User: Here are a bacterial DUF4258 domain-containing protein and a 63-residue minibinder.

Target: MKEIVQDQYGNTVYLTDERWAHIVKRHALLKDRKSDVLKTVRAGKRRQDAAHLDTFSYLKAFANLPFGYTHIKAIVIFREKDGKPNNFVMTAYPTTKR

Starting design: NRALELLAQGNFEEALDVADDGFEDLFERGPSSRRSRALYHLYYYAFKYLLYYFEEKEEKEEQ

The two are predicted to dock like this:
């Protein structure tokens, strides 16, 4: 089972139940914020990692994050599978921005 | 390196947890030294290898 979202550039990105389970295991404060992680991909600022060109971060501010966090960052791997785009959320975590 | 030790032992779920931690931490901080850049690449490749391993396993189970 997976959730699907499009970013601002028309790229389809998916979030599997397996990756979501790992995100929540590491960052329990996100357990009720799956929609916010998806919003981060949909509307967040996208940046390409300089070291790994298939890797992109999306960053979006959110109100009411606990423990002084201000943003969610989602890390997405862009790839092809069977000649078609196959982009997935690798991880996501709360952060204080950058 | 603990992630590499776990991979060698075949403990792939724990290896993924370690690589997850290492990659995320270095991604957020931005690796600036030769050592931290080497660790970042190590965790990046370990993380992707393990993700692809588990993804292929899940896809076979869904068929």
């Amino acid at each position: 089972m997976k959730e699907i979202v499009q970013d601002q550039y028309g790229n389809t990105v998916y979030l599997t139940d397996e990756r979501w389970a790992h995100i929540v295991k590491r960052h329990a404060l996100l357990k009720d914020r799956k929609s916010d992680v998806l919003k981060t991909v949909r509307a967040g600022k996208r940046r390409q990692d300089a070291a790994h060109l298939d890797t992109f971060s999306y960053l979006k501010a959110f109100a009411n994050l606990p423990f002084g966090y201000t943003h969610i960052k989602a890390i997405v791997i862009f790839r092809e599978k069977d000649g078609k785009p196959n982009n997935f959320v690798m991880t996501a975590y709360p952060t204080t921005k950058r | 390196n603990r992630a590499l030790e776990l991979l060698a032992q075949g403990n792939f779920e724990e290896a993924l947890d370690v690589a997850d931690d290492g990659f995320e931490d270095l991604f957020e901080r931005g690796p600036s030294s030769r050592r931290s850049r080497a660790l970042y690449h190590l965790y990046y490749y370990a993380f992707k290898y393990l993700l692809y391993y588990f993804e292929e396993k899940e896809e076979k189970e869904e068929q």

How does the binder sit?

Advisor: It uses its second and third helices. Binder F23, F27 and F47 lie against target strand residues, including I75 and M90. Acidic side chains on helix 2 pair with target R19, K25, R26 and K73, while helix 3 runs past target H52, D54 and F88. All structures and binding outcomes here are computed predictions, not measurements.

User: What does K to E at position 48 do?

Advisor: The modelled interaction gets much weaker. Binder K48, on helix 3, forms a salt bridge with target D54, and glutamate probably turns that attraction into repulsion. No reliable pose emerges, so the starting design remains the baseline.

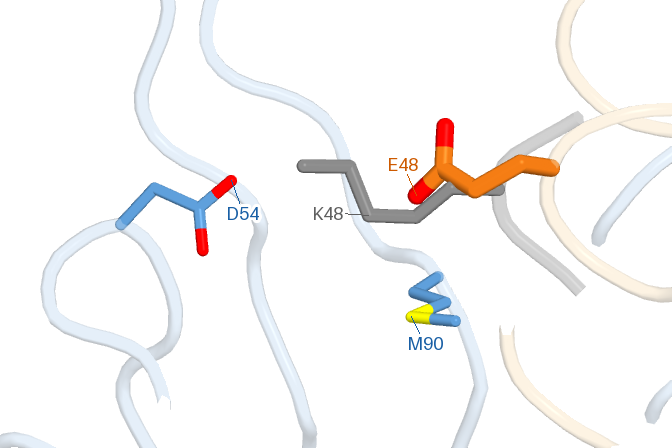
K to E at position 48, overlaid on the earlier pose near target D54 and M90, with the old side chain gray, the new orange and target residues blue. The close-ups each come from a single predicted structure, whose polar contacts are dashed; a bond that most other predictions lack is treated as absent in the text.

User: And L to F at position 42?

Advisor: This design is predicted to bind better and becomes the baseline. Neither side chain at this helix 3 position steadily touches the target, and binder Y52 loses contact with target F88, so the contacts don't explain the gain.

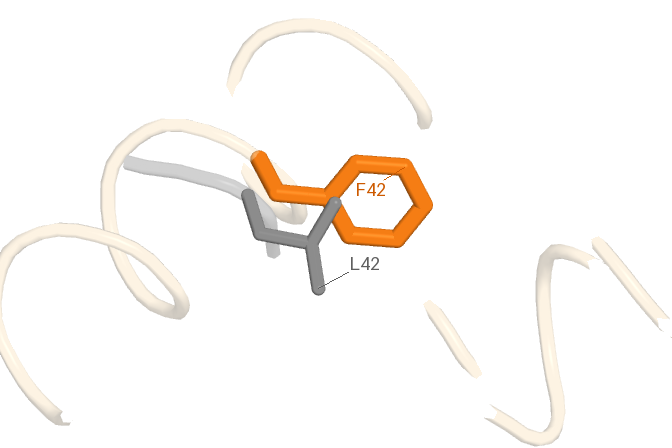
L to F at position 42, with no target residue near enough to draw.

User: What about E to L at position 24?

Advisor: It underperforms badly in silico and is dropped. From helix 2, binder E24 makes a salt bridge with target R26, hydrogen bonds to H27 and T91, and rests against Y93. Leucine cannot make those polar bonds, which likely explains why the model finds no convincing placement.

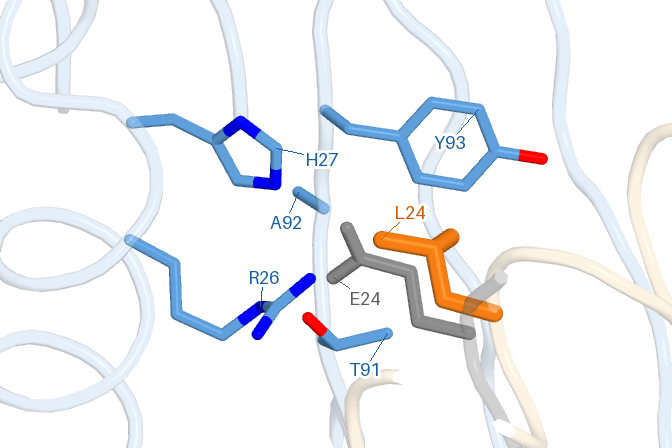
E to L at position 24, with target R26, H27, T91, A92 and Y93.

User: How does D to V at position 20 fare?

Advisor: It is predicted to bind far better, giving a new baseline. This helix 2 position trades a salt bridge with target R19 for packing against H22 and T91. Binder D17 and D21 also gain contacts with H22, though binder F23, F47 and Y52 lose some elsewhere. An uncharged side chain seems to suit this spot.

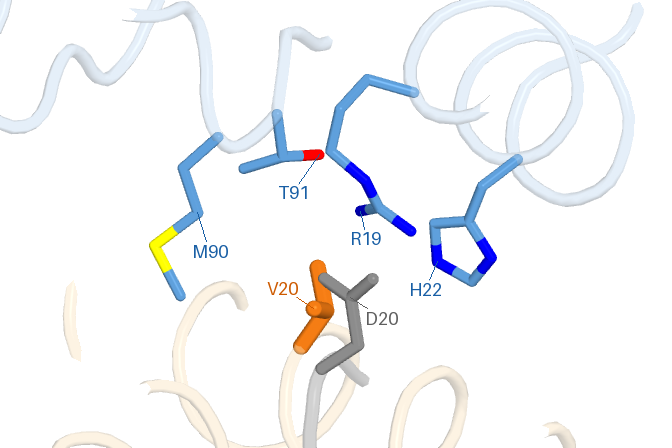
D to V at position 20, with target R19, H22, M90 and T91.

User: Suppose we combine V to Q at position 20, E to D at position 28 and H to D at position 41?

Advisor: Predicted binding is about level, so the baseline stays. Binder Q20 replaces valine's packing with hydrogen bonds to target R19, T91 and the H22 backbone. On helix 2, D28 keeps the salt bridge to target K73 and hydrogen bonds to Y93 and T95, but loses a backbone bond with K97. On helix 3, D41 still hydrogen bonds to target H52 without stacking against it. Individual gains and losses could be cancelling.

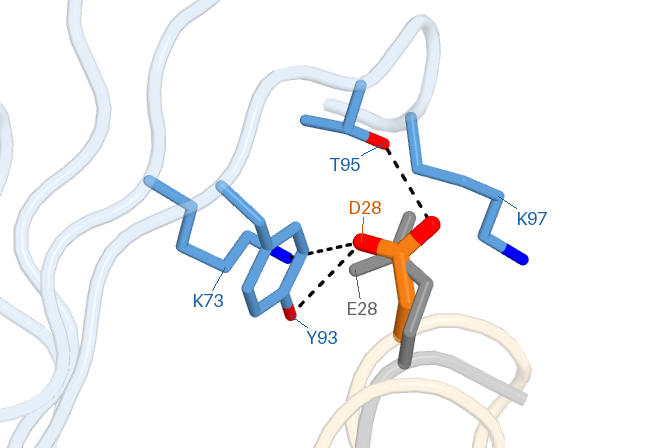
E to D at position 28, with target K73, Y93, T95 and K97.

User: What about L to I at position 16, E to F at position 24 and D to E at position 25?

Advisor: Together these helix 2 replacements are predicted to be very damaging, and none is kept. In the baseline, binder L16 only grazes target E18 and R19, while D25 pairs with R26. The new design has no dependable pose. Losing E24's polar bonds is the likeliest cause, given the leucine result, but this combination cannot isolate it.

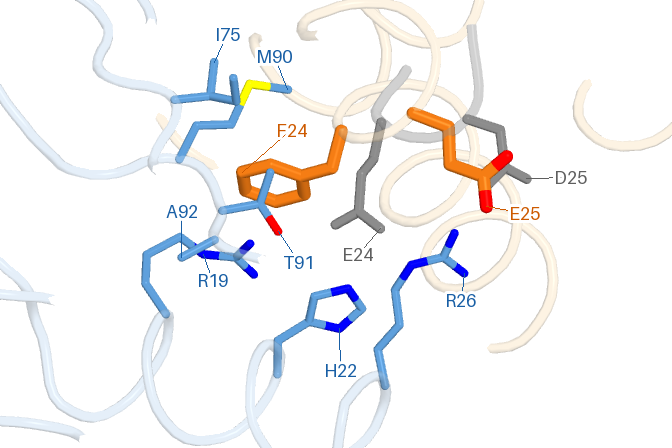
E to F at position 24 and D to E at position 25, overlaid on the baseline pose near target R19, H22, R26, I75, M90, T91 and A92.

User: And H to S at position 41?

Advisor: The replacement is predicted to be tolerated, leaving the baseline in place. The short serine hardly reaches target H52, which histidine both lies against and hydrogen bonds to. That contact appears dispensable, although binder F23 gains packing with target T55 and I75 and may compensate.

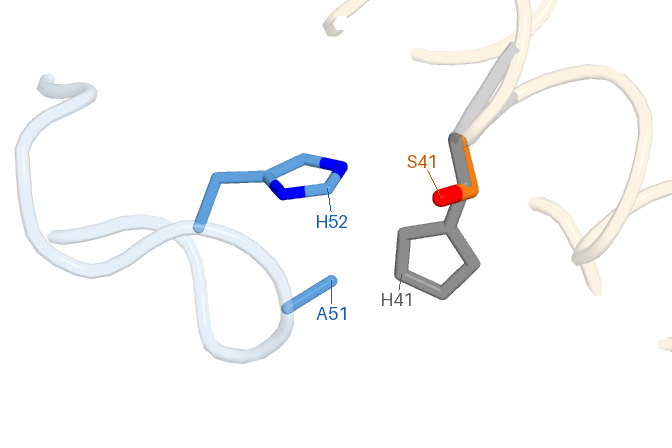
H to S at position 41, with target A51 and H52.

User: What happens with Y to F at position 40?

Advisor: The modelled interaction hardly changes, and tyrosine stays. Without its hydroxyl, this helix 3 ring loses its hydrogen bond and packing with target D49 but still meets A51 and H52. The bond apparently adds little.

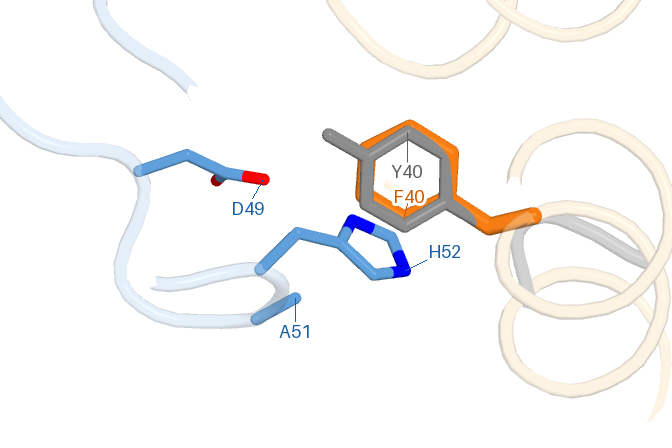
Y to F at position 40, with target D49, A51 and H52.

User: And E to R at position 58?

Advisor: It performs much like the baseline in silico and is not adopted. Neither residue, late in helix 3, holds a steady target contact, which probably makes the charge reversal harmless.

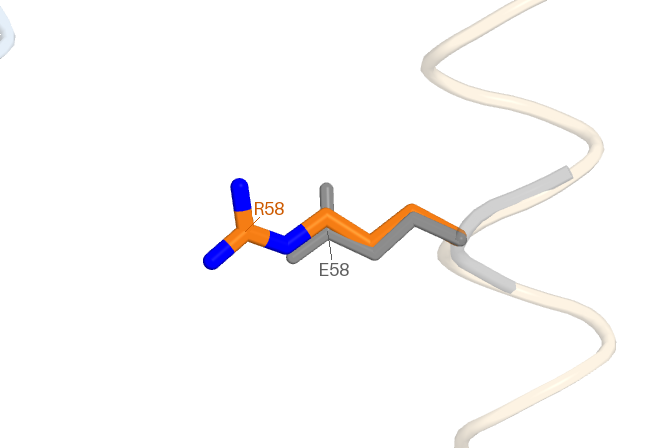
E to R at position 58, with no target residue within drawing range.

User: How about F to L at position 23?

Advisor: This design is predicted to bind far worse, so phenylalanine stays. Leucine still reaches target M90 from helix 2, but its neighbours shift: binder V20 loses target H22, and binder F27 loses S57 and K73 while gaining T55. The larger, flat ring may be what seats the helix against the strands.

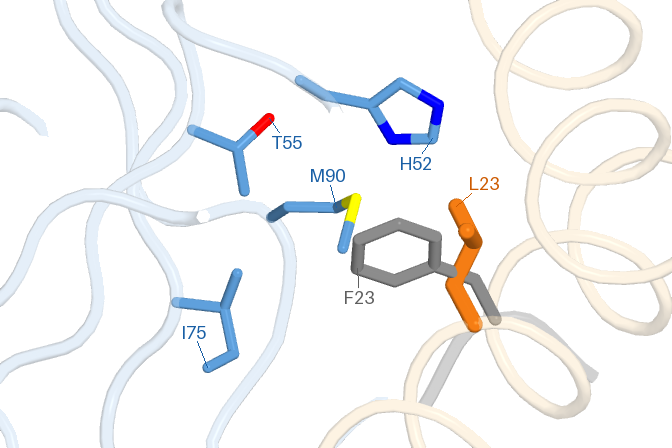
F to L at position 23, with target H52, T55, I75 and M90.

User: And F to T at position 27?

Advisor: It underperforms in silico and is set aside. Binder F27, on helix 2, spans target D49, S57, K73 and I75, whereas threonine only brushes I75 and Y93. The salt bridge from binder E28 to K73 also disappears. Threonine looks too small to cover this patch.

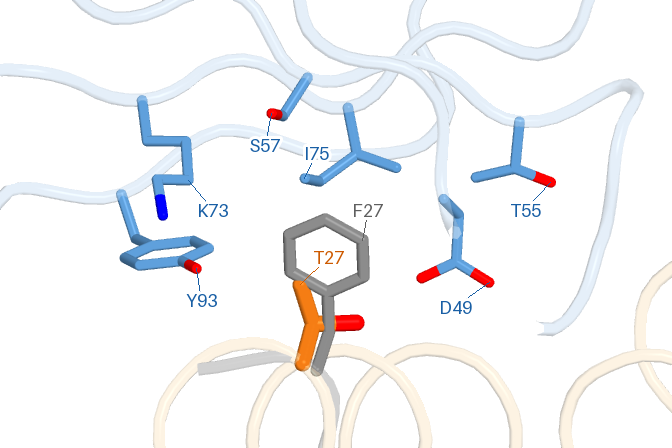
F to T at position 27, with target D49, T55, S57, K73, I75 and Y93.

User: What does F to Y at position 12 do?

Advisor: Predicted binding is essentially unchanged, and so is the baseline. Neither ring at this helix 2 position engages the target, so the added hydroxyl has no evident partner there.

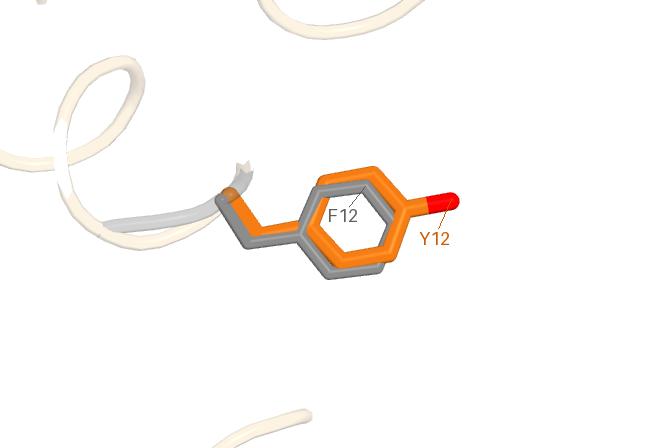
F to Y at position 12, with no target residue close enough to show.

User: What about E to M at position 24, F to L at position 27 and L to A at position 51?

Advisor: The modelled interaction weakens sharply, and the baseline holds. The design removes binder E24's polar bonds, F27's ring and the helix 3 contact between L51 and target F88, and it yields no trustworthy pose. Blame cannot be apportioned, though this fits the other losses seen with hydrophobic residues at position 24.

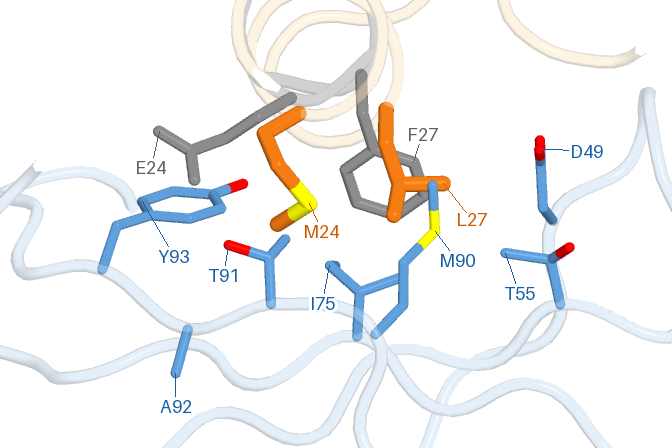
E to M at position 24 and F to L at position 27, overlaid on the baseline pose near target D49, T55, I75, M90, T91, A92 and Y93.

User: And Y to L at position 40?

Advisor: Leucine is predicted to be tolerated, without displacing the baseline. It gives up target D49 and A51 but stays against H52, suggesting that an aromatic ring is optional here.

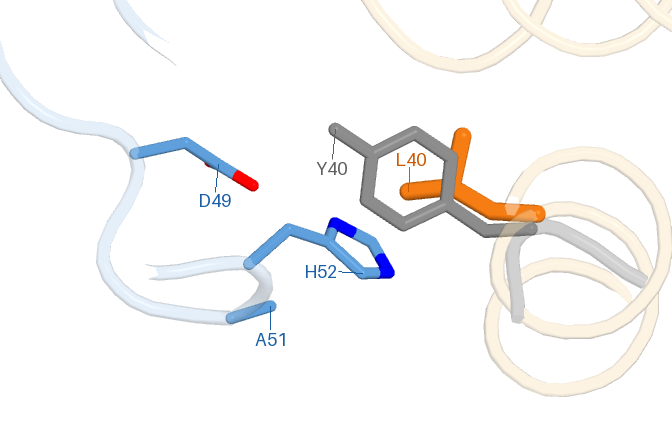
Y to L at position 40, with target D49, A51 and H52.

User: How does D to E at position 25 do alone?

Advisor: It makes no clear difference in silico, so aspartate stays. The salt bridge with target R26 fades to a glancing contact, perhaps affordable because binder E24 also pairs with R26. This replacement alone therefore doesn't account for the loss in the earlier combination.

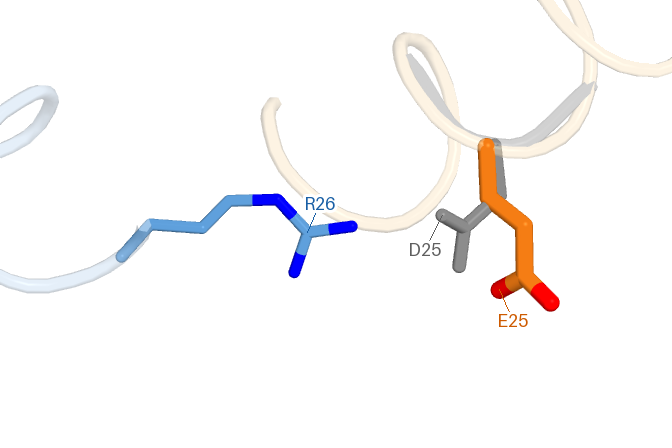
D to E at position 25, with target R26.

User: And Y to W at position 40?

Advisor: Tryptophan is predicted to bind worse and is not kept. It touches target D49, A51 and H52 but loses the D49 hydrogen bond. Phenylalanine and leucine lose that bond without penalty, so bulk is the likelier problem.

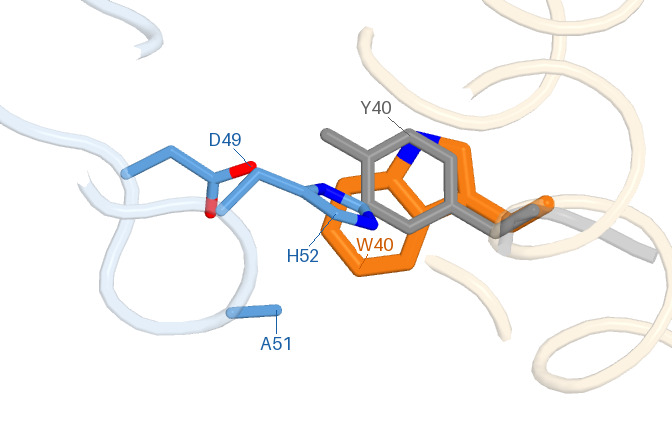
Y to W at position 40, with target D49, A51 and H52.

User: What about F to S at position 47, L to I at position 51 and E to R at position 58?

Advisor: This design outperforms the baseline in silico and takes its place. Along helix 3, binder S47 keeps target M90 but lets go of F88. I51 reaches R19 and M90 as well as leucine's partner F88, and R58 just skims E18. Binder Y52 also regains target R79 and F88. Since the arginine alone is neutral, repacking around positions 47 and 51 is a plausible cause, but neither replacement is isolated.

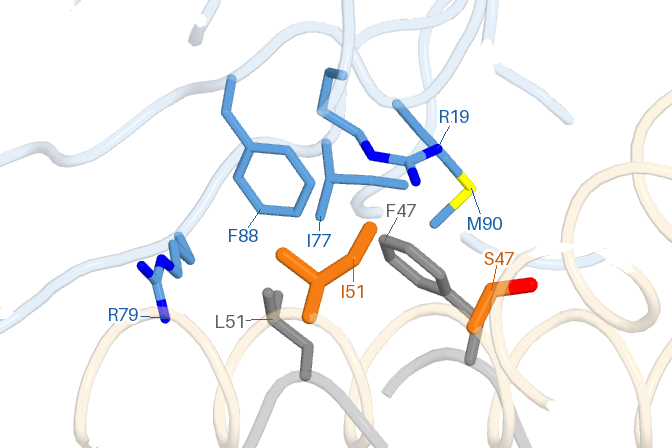
L to I at position 51 and F to S at position 47, with target R19, I77, R79, F88 and M90.

User: And V to R at position 20?

Advisor: The modelled interaction gets weaker, so valine stays. Arginine keeps target H22 and M90 and gains a salt bridge with E18, but it loses T91 and brings positive charge close to R19. With aspartate also trailing valine, and glutamine tolerated in combination, this site seems to prefer no charge.

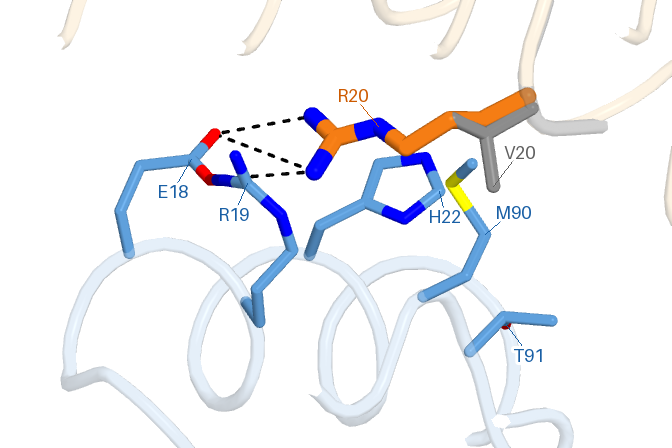
V to R at position 20, with target E18, R19, H22, M90 and T91.

User: Which design is best overall, and what does this target want?

Advisor: The best carries V20, F42, S47, I51 and R58, and is predicted to bind far better than the start, with a confidently modelled interface.

Final design: NRALELLAQGNFEEALDVAVDGFEDLFERGPSSRRSRALYHFYYYASKYLIYYFEEKREKEEQ

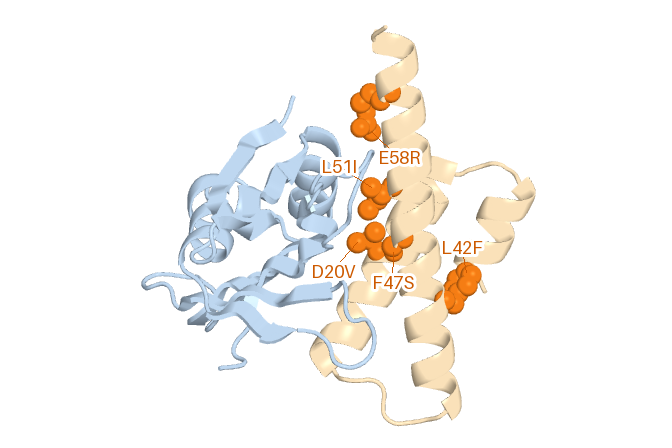
The final complex, with the target pale blue, the binder pale orange and side chains that differ from the start as orange spheres.

On helix 2, the predictions favor binder E24 bonded to target R26, H27 and T91, with the rings of F23 and F27 covering the strands around M90 and I75. Position 20 does best uncharged, as with valine against target H22 and T91. On helix 3, they favor a positive K48 facing target D54, F42 for reasons the contacts leave open, and S47 with I51 near M90 and F88, supported only as part of a combination. Positions 12, 25, 41 and 58 look more forgiving, and position 40 accepts tyrosine, phenylalanine or leucine.

They argue against hydrophobic residues at 24, an acid at 48, smaller side chains at 23 or 27, either charge at 20 and tryptophan at 40.